# Exploring a minibinder for dihydroneopterin aldolase

The target is dihydroneopterin aldolase from Thermoprotei.

Target sequence: MTDRAAKYFTTKATERDRAVFEAGLALGMVVHQFTGIPLRSNEDAEMLERLIERSILSQPYRTRAKVAIKRRFDHKPEDPYDYSTLKTSDLDVLVEVRYGRFVVRARLRRVEELDFNLAYIEDIEEV

Starting binder sequence: SKKAKRQAKLKKALKQVAEEAAGGNPELAELMTKIFNFMVDVFGITEDDVKEVAKLKSNNEIFQWAANTMSELFAKNFGDDFN

Backbone model:
């Protein structure tokens, strides 16, 4: 696969920088594209976990995706208009990206100590 | 009801799309069917949407189509304050 976008990046950006950048974009895309989607049940959440994983993996350089939606529904709402929506705080997302010789693992999750939904780099490996 | 009959017809057509695109992978066909049923029930997708997705032959194209379509329908109905 030819990287037609490489010419737009500064020559100061290494393959490692590119791998980190792409991992960050992957996490940002999940938040942008999927938060706000209605959820009615645990079955909906499980389906969305798999959909989000497949959506991540459909883009270049993304080699692994694991998505958990940390929301549980005890029962189906009685009112058909009573539903909740997917929030960023519900998401625990792991993405691995490979660019060149670098593999980056990044994660988006609620960090209770920070009261914040944190996207961060867990690991960088040269292979 | 007419709505329920229309939804059932859409779900039946979409199940066939899922089975064809999954290429004999029953777990993949099941996931695609669940996604399509959710889209019919929650987002009210139409016969034109079915025609559009039926043209796609790869599972990656279909998953991307589903994600994009839901994102567009949500943004249209509720706005996208973060874009």
């Amino acid at each position: 696969m030819t990287d037609r976008a490489a010419k737009y990046f500064t020559t100061k950006a290494t393959e490692r920088d590119r791998a980190v950048f792409e991992a960050g974009l992957a996490l940002g895309m999940v938040v942008h594209q999927f938060t706000g989607i209605p959820l009615r049940s645990n079955e909906d959440a499980e389906m969305l976990e798999r959909l989000i994983e497949r959506s991540i993996l459909s883009q270049p350089y993304r080699t692994r995706a694991k998505v958990a939606i940390k929301r549980r529904f005890d029962h189906k709402p009685e009112d058909p208009y009573d539903y909740s929506t997917l929030k960023t705080s519900d998401l625990d997302v792991l993405v691995e990206v490979r660019y060149g010789r670098f593999v980056v693992r990044a994660r988006l999750r609620r960090v209770e100590e920070l009261d914040f939904n944190l996207a961060y780099i867990e690991d960088i490996e040269e292979v | 009801s007419k709505k329920a009959k229309r939804q059932a017809k859409l779900k039946k057509a979409l199940k066939q799309v899922a089975e064809e695109a999954a290429g004999g992978n029953p777990e993949l066909a099941e996931l695609m069917t669940k996604i399509f049923n959710f889209m019919v029930d929650v987002f009210g997708i139409t016969e034109d949407d079915v025609k559009e997705v039926a043209k796609l032959k790869s599972n990656n194209e279909i998953f991307q189509w589903a994600a994009n379509t839901m994102s567009e329908l949500f943004a249209k109905n509720f706005g996208d304050d973060f874009n």

All structures and outcomes here are computed, not measured: each complex is predicted and then judged at its binding interface.

## 1. What does a charge do at position 68?

The first step, N68->D, alters a binder asparagine that hydrogen-bonds to the target's Q33. Predicted binding is essentially unchanged, so the starting design stays. Aspartate also bonds to Q33, which suggests that either side chain can supply the polar group this contact uses.

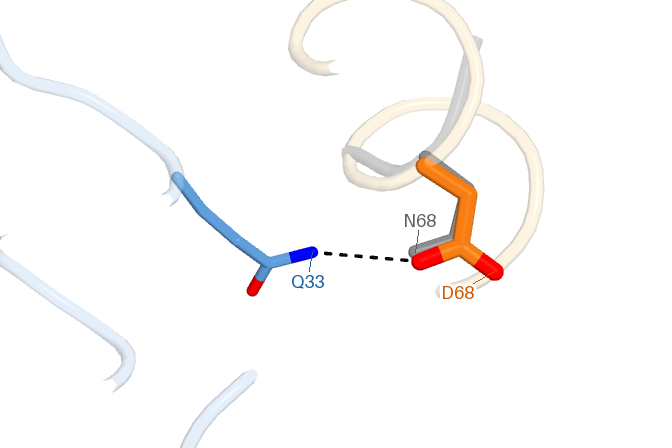
N68->D beside target Q33, with the old side chain in gray, the new one in orange and the target in blue. Here and below, any dashes link polar atoms that lie close in one sampled model; only those that persist from model to model count as bonds in the text.

## 2. Does the last residue matter?

N83->Q lengthens the binder's terminal side chain, which has no consistent contact with the target. The mutation is predicted to be neutral and is not kept. Glutamine finds no lasting partner either.

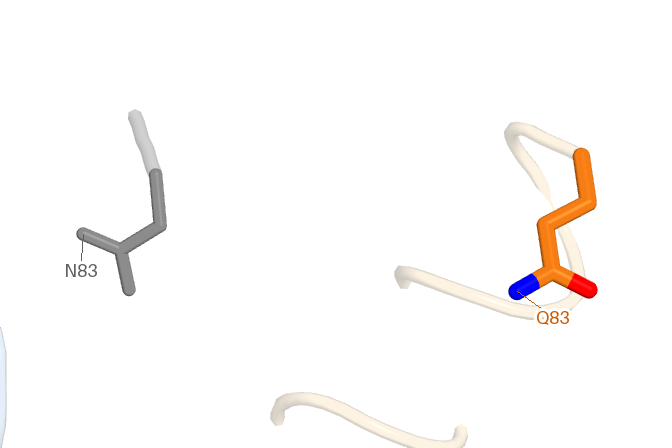
N83->Q, with the old binder laid onto the new pose and no target residue near enough to draw.

## 3. How do aromatics fare at 41 and 67?

D41->W replaces an aspartate in binder helix 2 that grazes target R40, while A67->Y replaces an alanine in helix 4 that rests against target F34. The pair underperforms badly in silico and is dropped. The binder can no longer be placed with confidence. Tyrosine may crowd the space alanine occupied, though either mutation could be responsible.

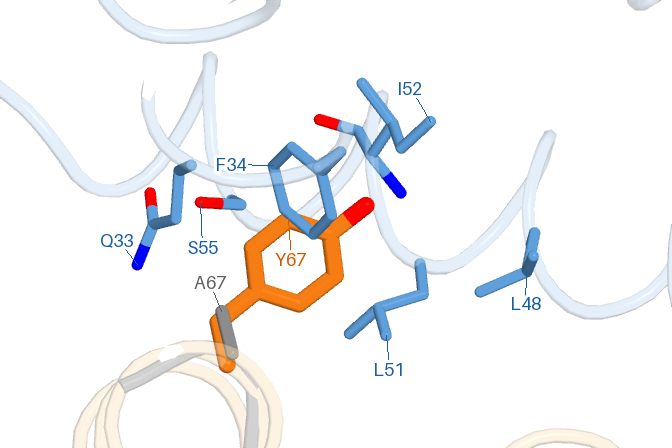
A67->Y overlaid on the earlier pose, near target Q33, F34, L48, L51, I52 and S55.

## 4. What about aromatics at 35 and 67?

I35->F and A67->W enlarge two binder residues: I35, in helix 2, lies against target M47 and L51, and A67 meets target F34. This variant is far inferior by the score, with no reliable binding pose. Overpacking is plausible, but this step cannot separate the two mutations.

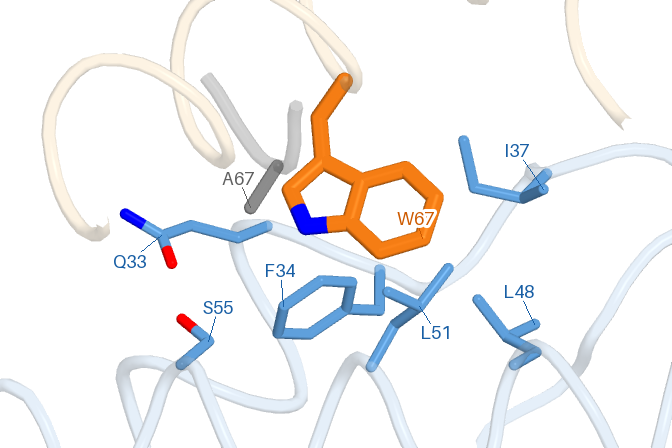
A67->W among target Q33, F34, I37, L48, L51 and S55.

## 5. Amide or acid at position 60?

N60->D puts a negative charge on a helix 4 residue that sits against target S58. Predicted binding is improved, making this the best design so far. The aspartate now lightly touches target R54, so attraction between opposite charges is a likely reason, even without a salt bridge.

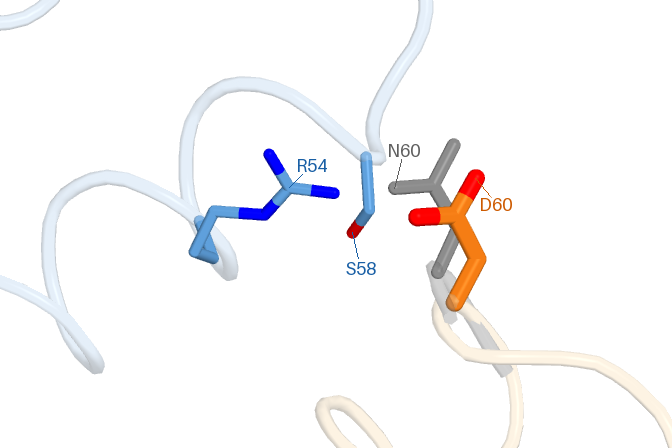
N60->D with target R54 and S58.

## 6. What does valine do in the tail?

With D60 carried forward, D80->V changes a binder loop residue that has no regular partner on the target. The mutation is predicted to be strongly deleterious, and the pose becomes uncertain. The contacts do not explain why.

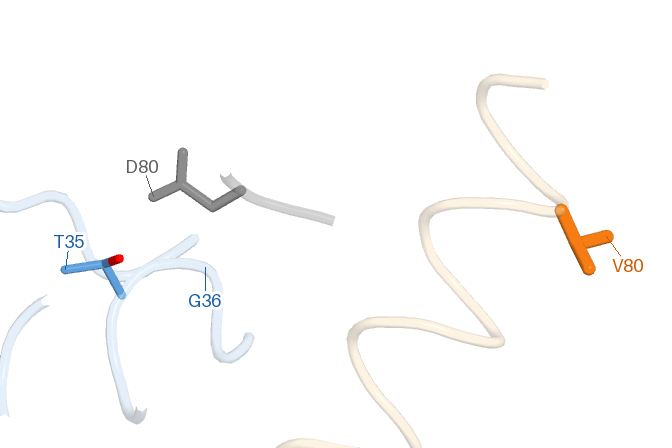
D80->V superimposed on the earlier pose, near target T35 and G36.

## 7. How do flexible side chains fare at 35 and 63?

I35->M changes the binder's contact with target M47 and L51, and F63->Q replaces a helix 4 ring lying against target L51 and R54. Predicted binding is sharply reduced, and no convincing complex emerges. Polar glutamine may be a poor cover for L51, or methionine may fit less snugly than isoleucine; the two effects are not separated.

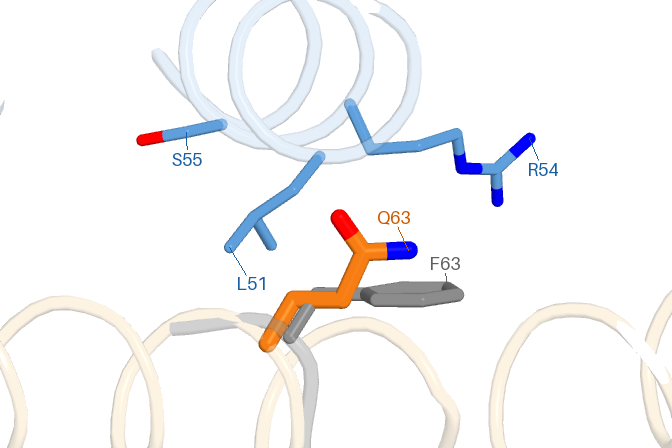
F63->Q placed on the earlier pose, with target L51, R54 and S55.

## 8. Aspartate or threonine at position 60?

D60->T swaps the binder aspartate that brushes target R54 for an uncharged side chain. It underperforms the best design so far in silico, so D60 stays. Threonine leans on target S58, as asparagine did. Both neutral residues trail aspartate, supporting the idea that charge matters here.

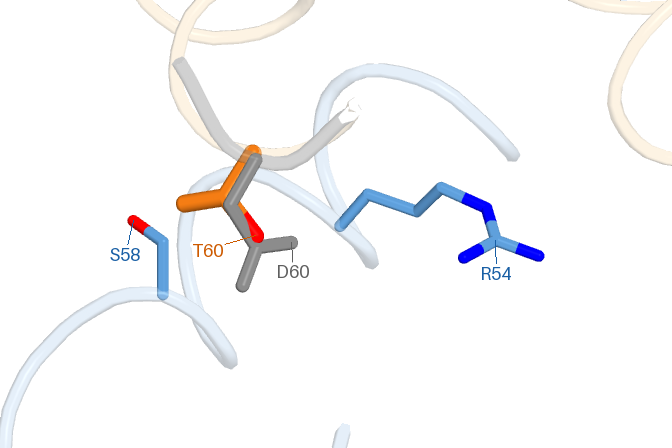
D60->T beside target R54 and S58.

## 9. What does phenylalanine at 35 do alone?

I35->F, now by itself, puts a ring where the binder's isoleucine meets target M47 and L51. By the score it is far inferior, and its placement is unreliable. The space against this target helix probably cannot take a larger, rigid side chain, however hydrophobic.

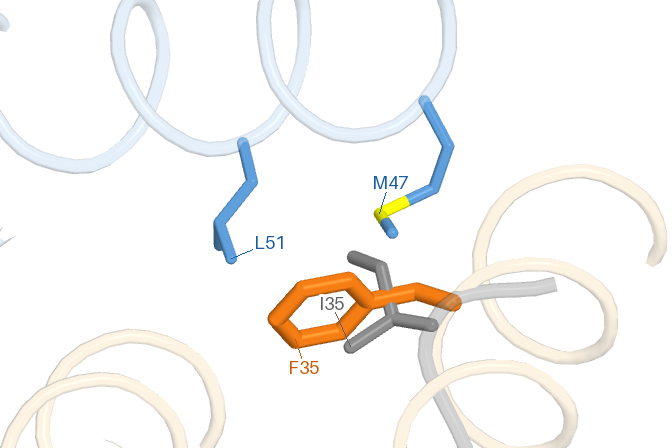
I35->F overlaid on the earlier pose, with target M47 and L51.

## 10. How does position 67 respond to valine?

A67->V adds two methyl groups to a binder residue that touches target F34 and makes a backbone hydrogen bond with target Q33. Predicted binding is greatly reduced, leaving no trustworthy pose. Even this modest growth seems too much, consistent with the variants carrying tyrosine or tryptophan here.

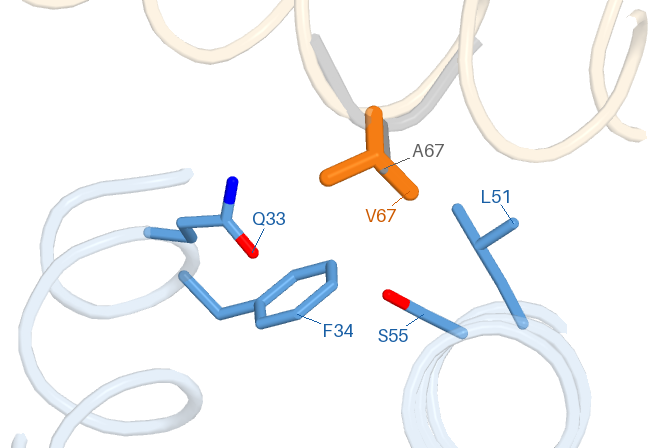
A67->V amid target Q33, F34, L51 and S55.

## 11. And how does it respond to glycine?

A67->G removes the binder methyl group that rests on target F34, beside Q33. The mutation is predicted to be deleterious, though less so than valine, and alanine stays. Glycine only skims those two target residues. It probably leaves a gap, and its flexibility may also loosen the helix.

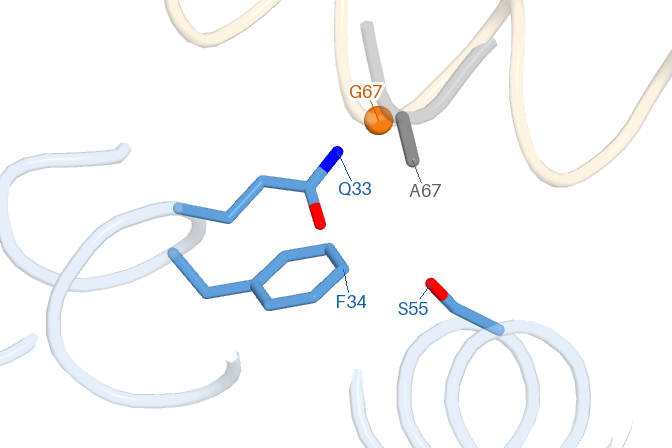
A67->G with target Q33, F34 and S55.

## 12. What does a longer side chain do at 42?

V42->M extends a helix 2 residue that contacts target P38 and R40. The variant is about level by the score and is not carried forward. Methionine keeps both partners and reaches target Y83, while binder M70 gains contact with target I37. A larger footprint need not mean better predicted binding, perhaps because ordering a flexible side chain has a cost.

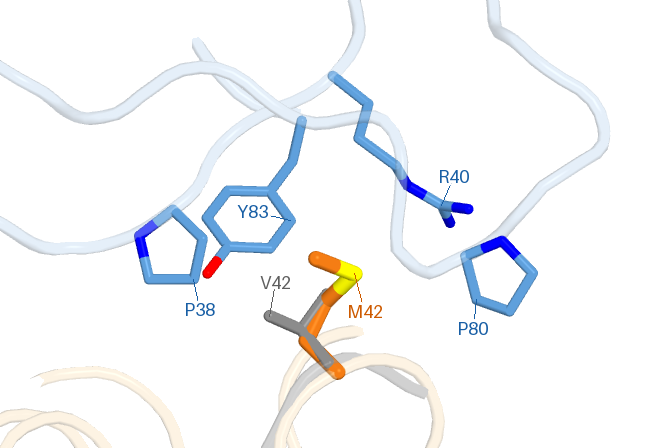
V42->M near target P38, R40, P80 and Y83.

## 13. What happens with methionine at 35 and alanine at 71?

I35->M again alters the binder residue facing target M47 and L51, this time with S71->A, which removes the hydroxyl from a helix 4 serine touching target Q33. The combination underperforms heavily in silico, with no dependable pose. Both variants containing M35 fare very poorly, which casts suspicion on methionine, although neither isolates it.

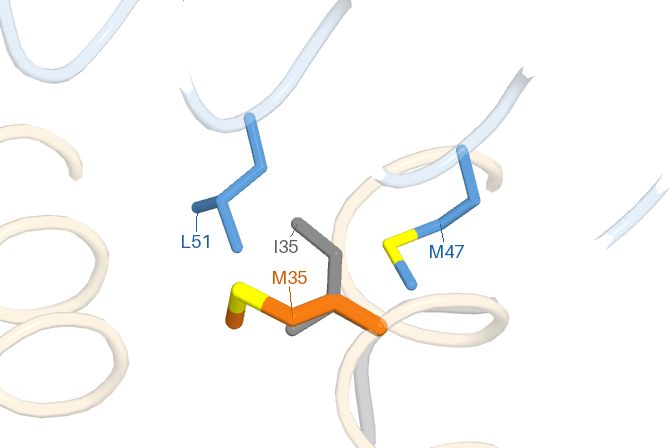
I35->M next to target M47 and L51.

## 14. Ring or branched chain at position 38?

F38->L shrinks a helix 2 side chain that spans target I37, D44 and M47. This mutation is predicted to be highly deleterious, and the binder's position is left in doubt. Leucine is still hydrophobic, but probably lacks the reach and flat face to cover this patch.

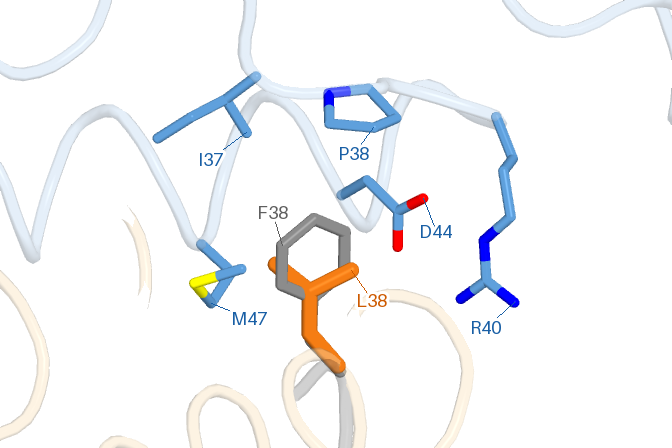
F38->L laid onto the earlier pose, with target I37, P38, R40, D44 and M47.

## 15. One ring or two at position 63?

F63->W enlarges the binder aromatic that lies against target L51 and R54. Predicted binding is severely reduced, and the complex cannot be modelled confidently. Aromatic character alone is apparently not enough; the site seems matched to phenylalanine's size and shape.

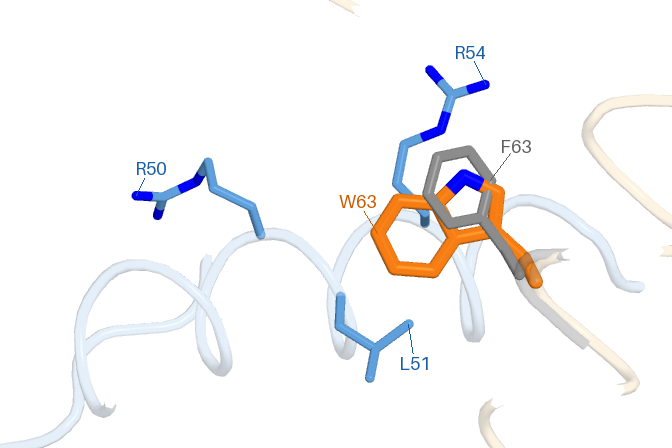
F63->W superimposed on the earlier pose, beside target R50, L51 and R54.

## 16. What do mutations near the start of helix 2 do?

L28->D replaces a binder leucine that just reaches target R54, and M32->L changes a binder residue with no persistent target contact. Together they are superior by the score, and both join D60 in the best design so far. D28 forms a salt bridge with R54, while L32 still has no steady partner. The charge pair is the likelier cause, but L32 could contribute through packing within the binder.

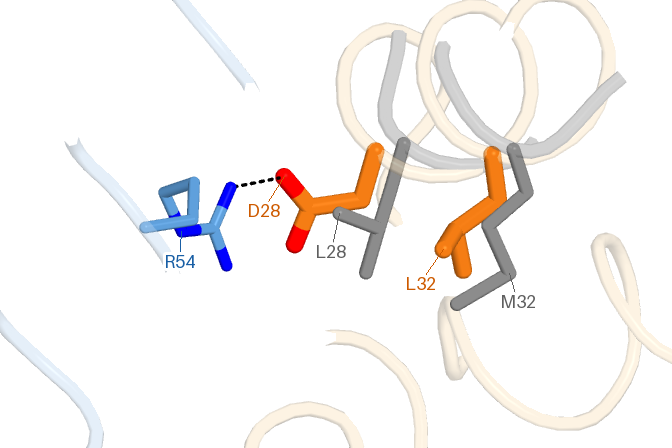
L28->D and M32->L, shown with target R54.

## 17. Phenylalanine or lysine at position 74?

F74->K trades a helix 4 ring resting on target G36 for a long, positively charged side chain. It outperforms the best design so far by a wide margin in silico and is kept. Lysine hydrogen-bonds to the backbone of target H32, Q33 and T35 while lying along T35 and G36. Elsewhere, binder F43 now meets target I37, and binder Q64 meets target S58.

The target passes from helix to loop here, and helix ends like this often expose backbone carbonyl oxygens. Lysine's amino group probably satisfies them in a way a phenyl ring cannot.

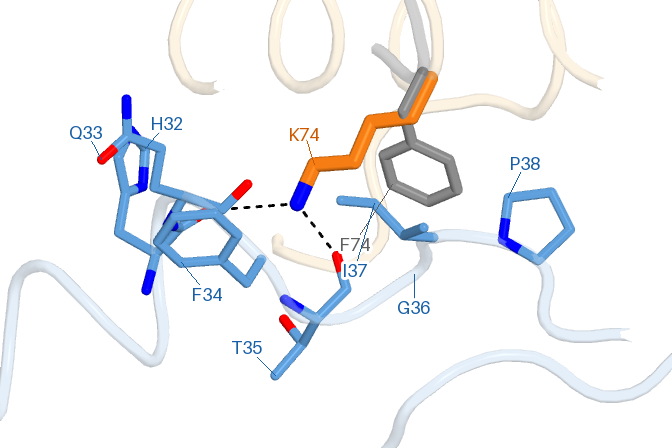
F74->K beside the target stretch from H32 to P38.

## 18. Isoleucine or valine at position 35?

I35->V trims one carbon from the binder side chain against target M47 and L51. Predicted binding is about the same, so isoleucine stays. Valine holds both contacts, although binder M70 loses touch with target L51. Given the phenylalanine result, this site seems to tolerate slight shrinkage better than added bulk.

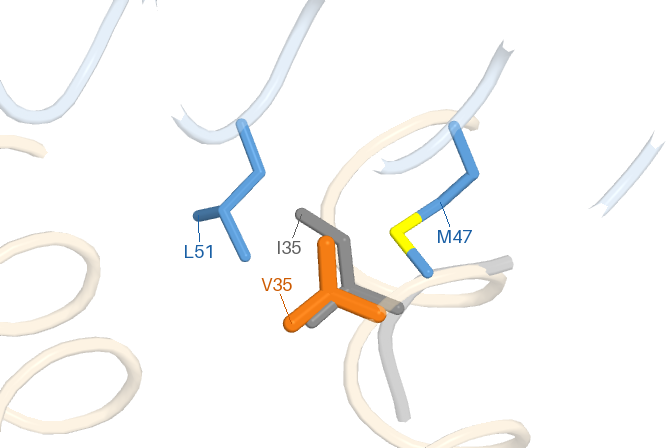
I35->V with target M47 and L51.

## What does this target want from a binder?

The best design overall carries L28->D, M32->L, N60->D and F74->K. It is far superior to the start by the score, and its interface is confidently predicted.

Final binder sequence: SKKAKRQAKLKKALKQVAEEAAGGNPEDAELLTKIFNFMVDVFGITEDDVKEVAKLKSNDEIFQWAANTMSELKAKNFGDDFN

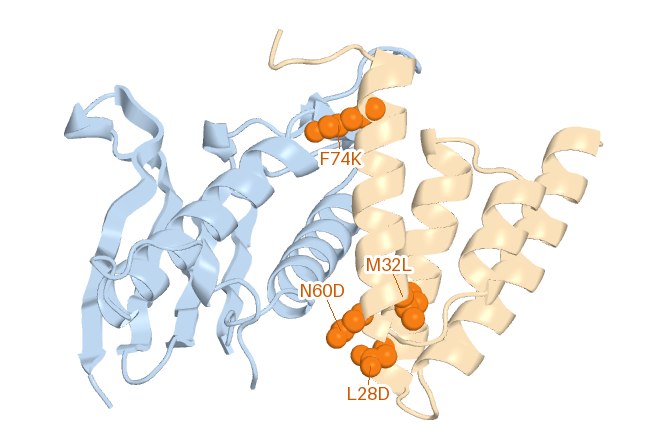
The final complex, with the target in pale blue, the binder in pale orange and side chains that differ from the start as orange spheres.

The predictions favor a closely fitted hydrophobic center, built from binder helices 2 and 4, over target F34, I37, M47 and L51. On the binder, that means isoleucine or valine at 35, phenylalanine at 38 and 63, and alanine at 67.

Around that center, they favor complementary polar groups. Lysine at binder position 74, bonding to the target backbone, gives the largest predicted gain. Acidic residues suit the area around target R54: aspartate at 60, which lies against target S58 in the final model, and probably aspartate at 28, tested only alongside M32->L. Binder position 42 accepts valine or methionine, and 68 accepts asparagine or aspartate.

The predictions argue against extra bulk at binder positions 35, 63 and 67, against shrinking F38 or A67, and against valine at 80, even though that position has no steady contact with the target.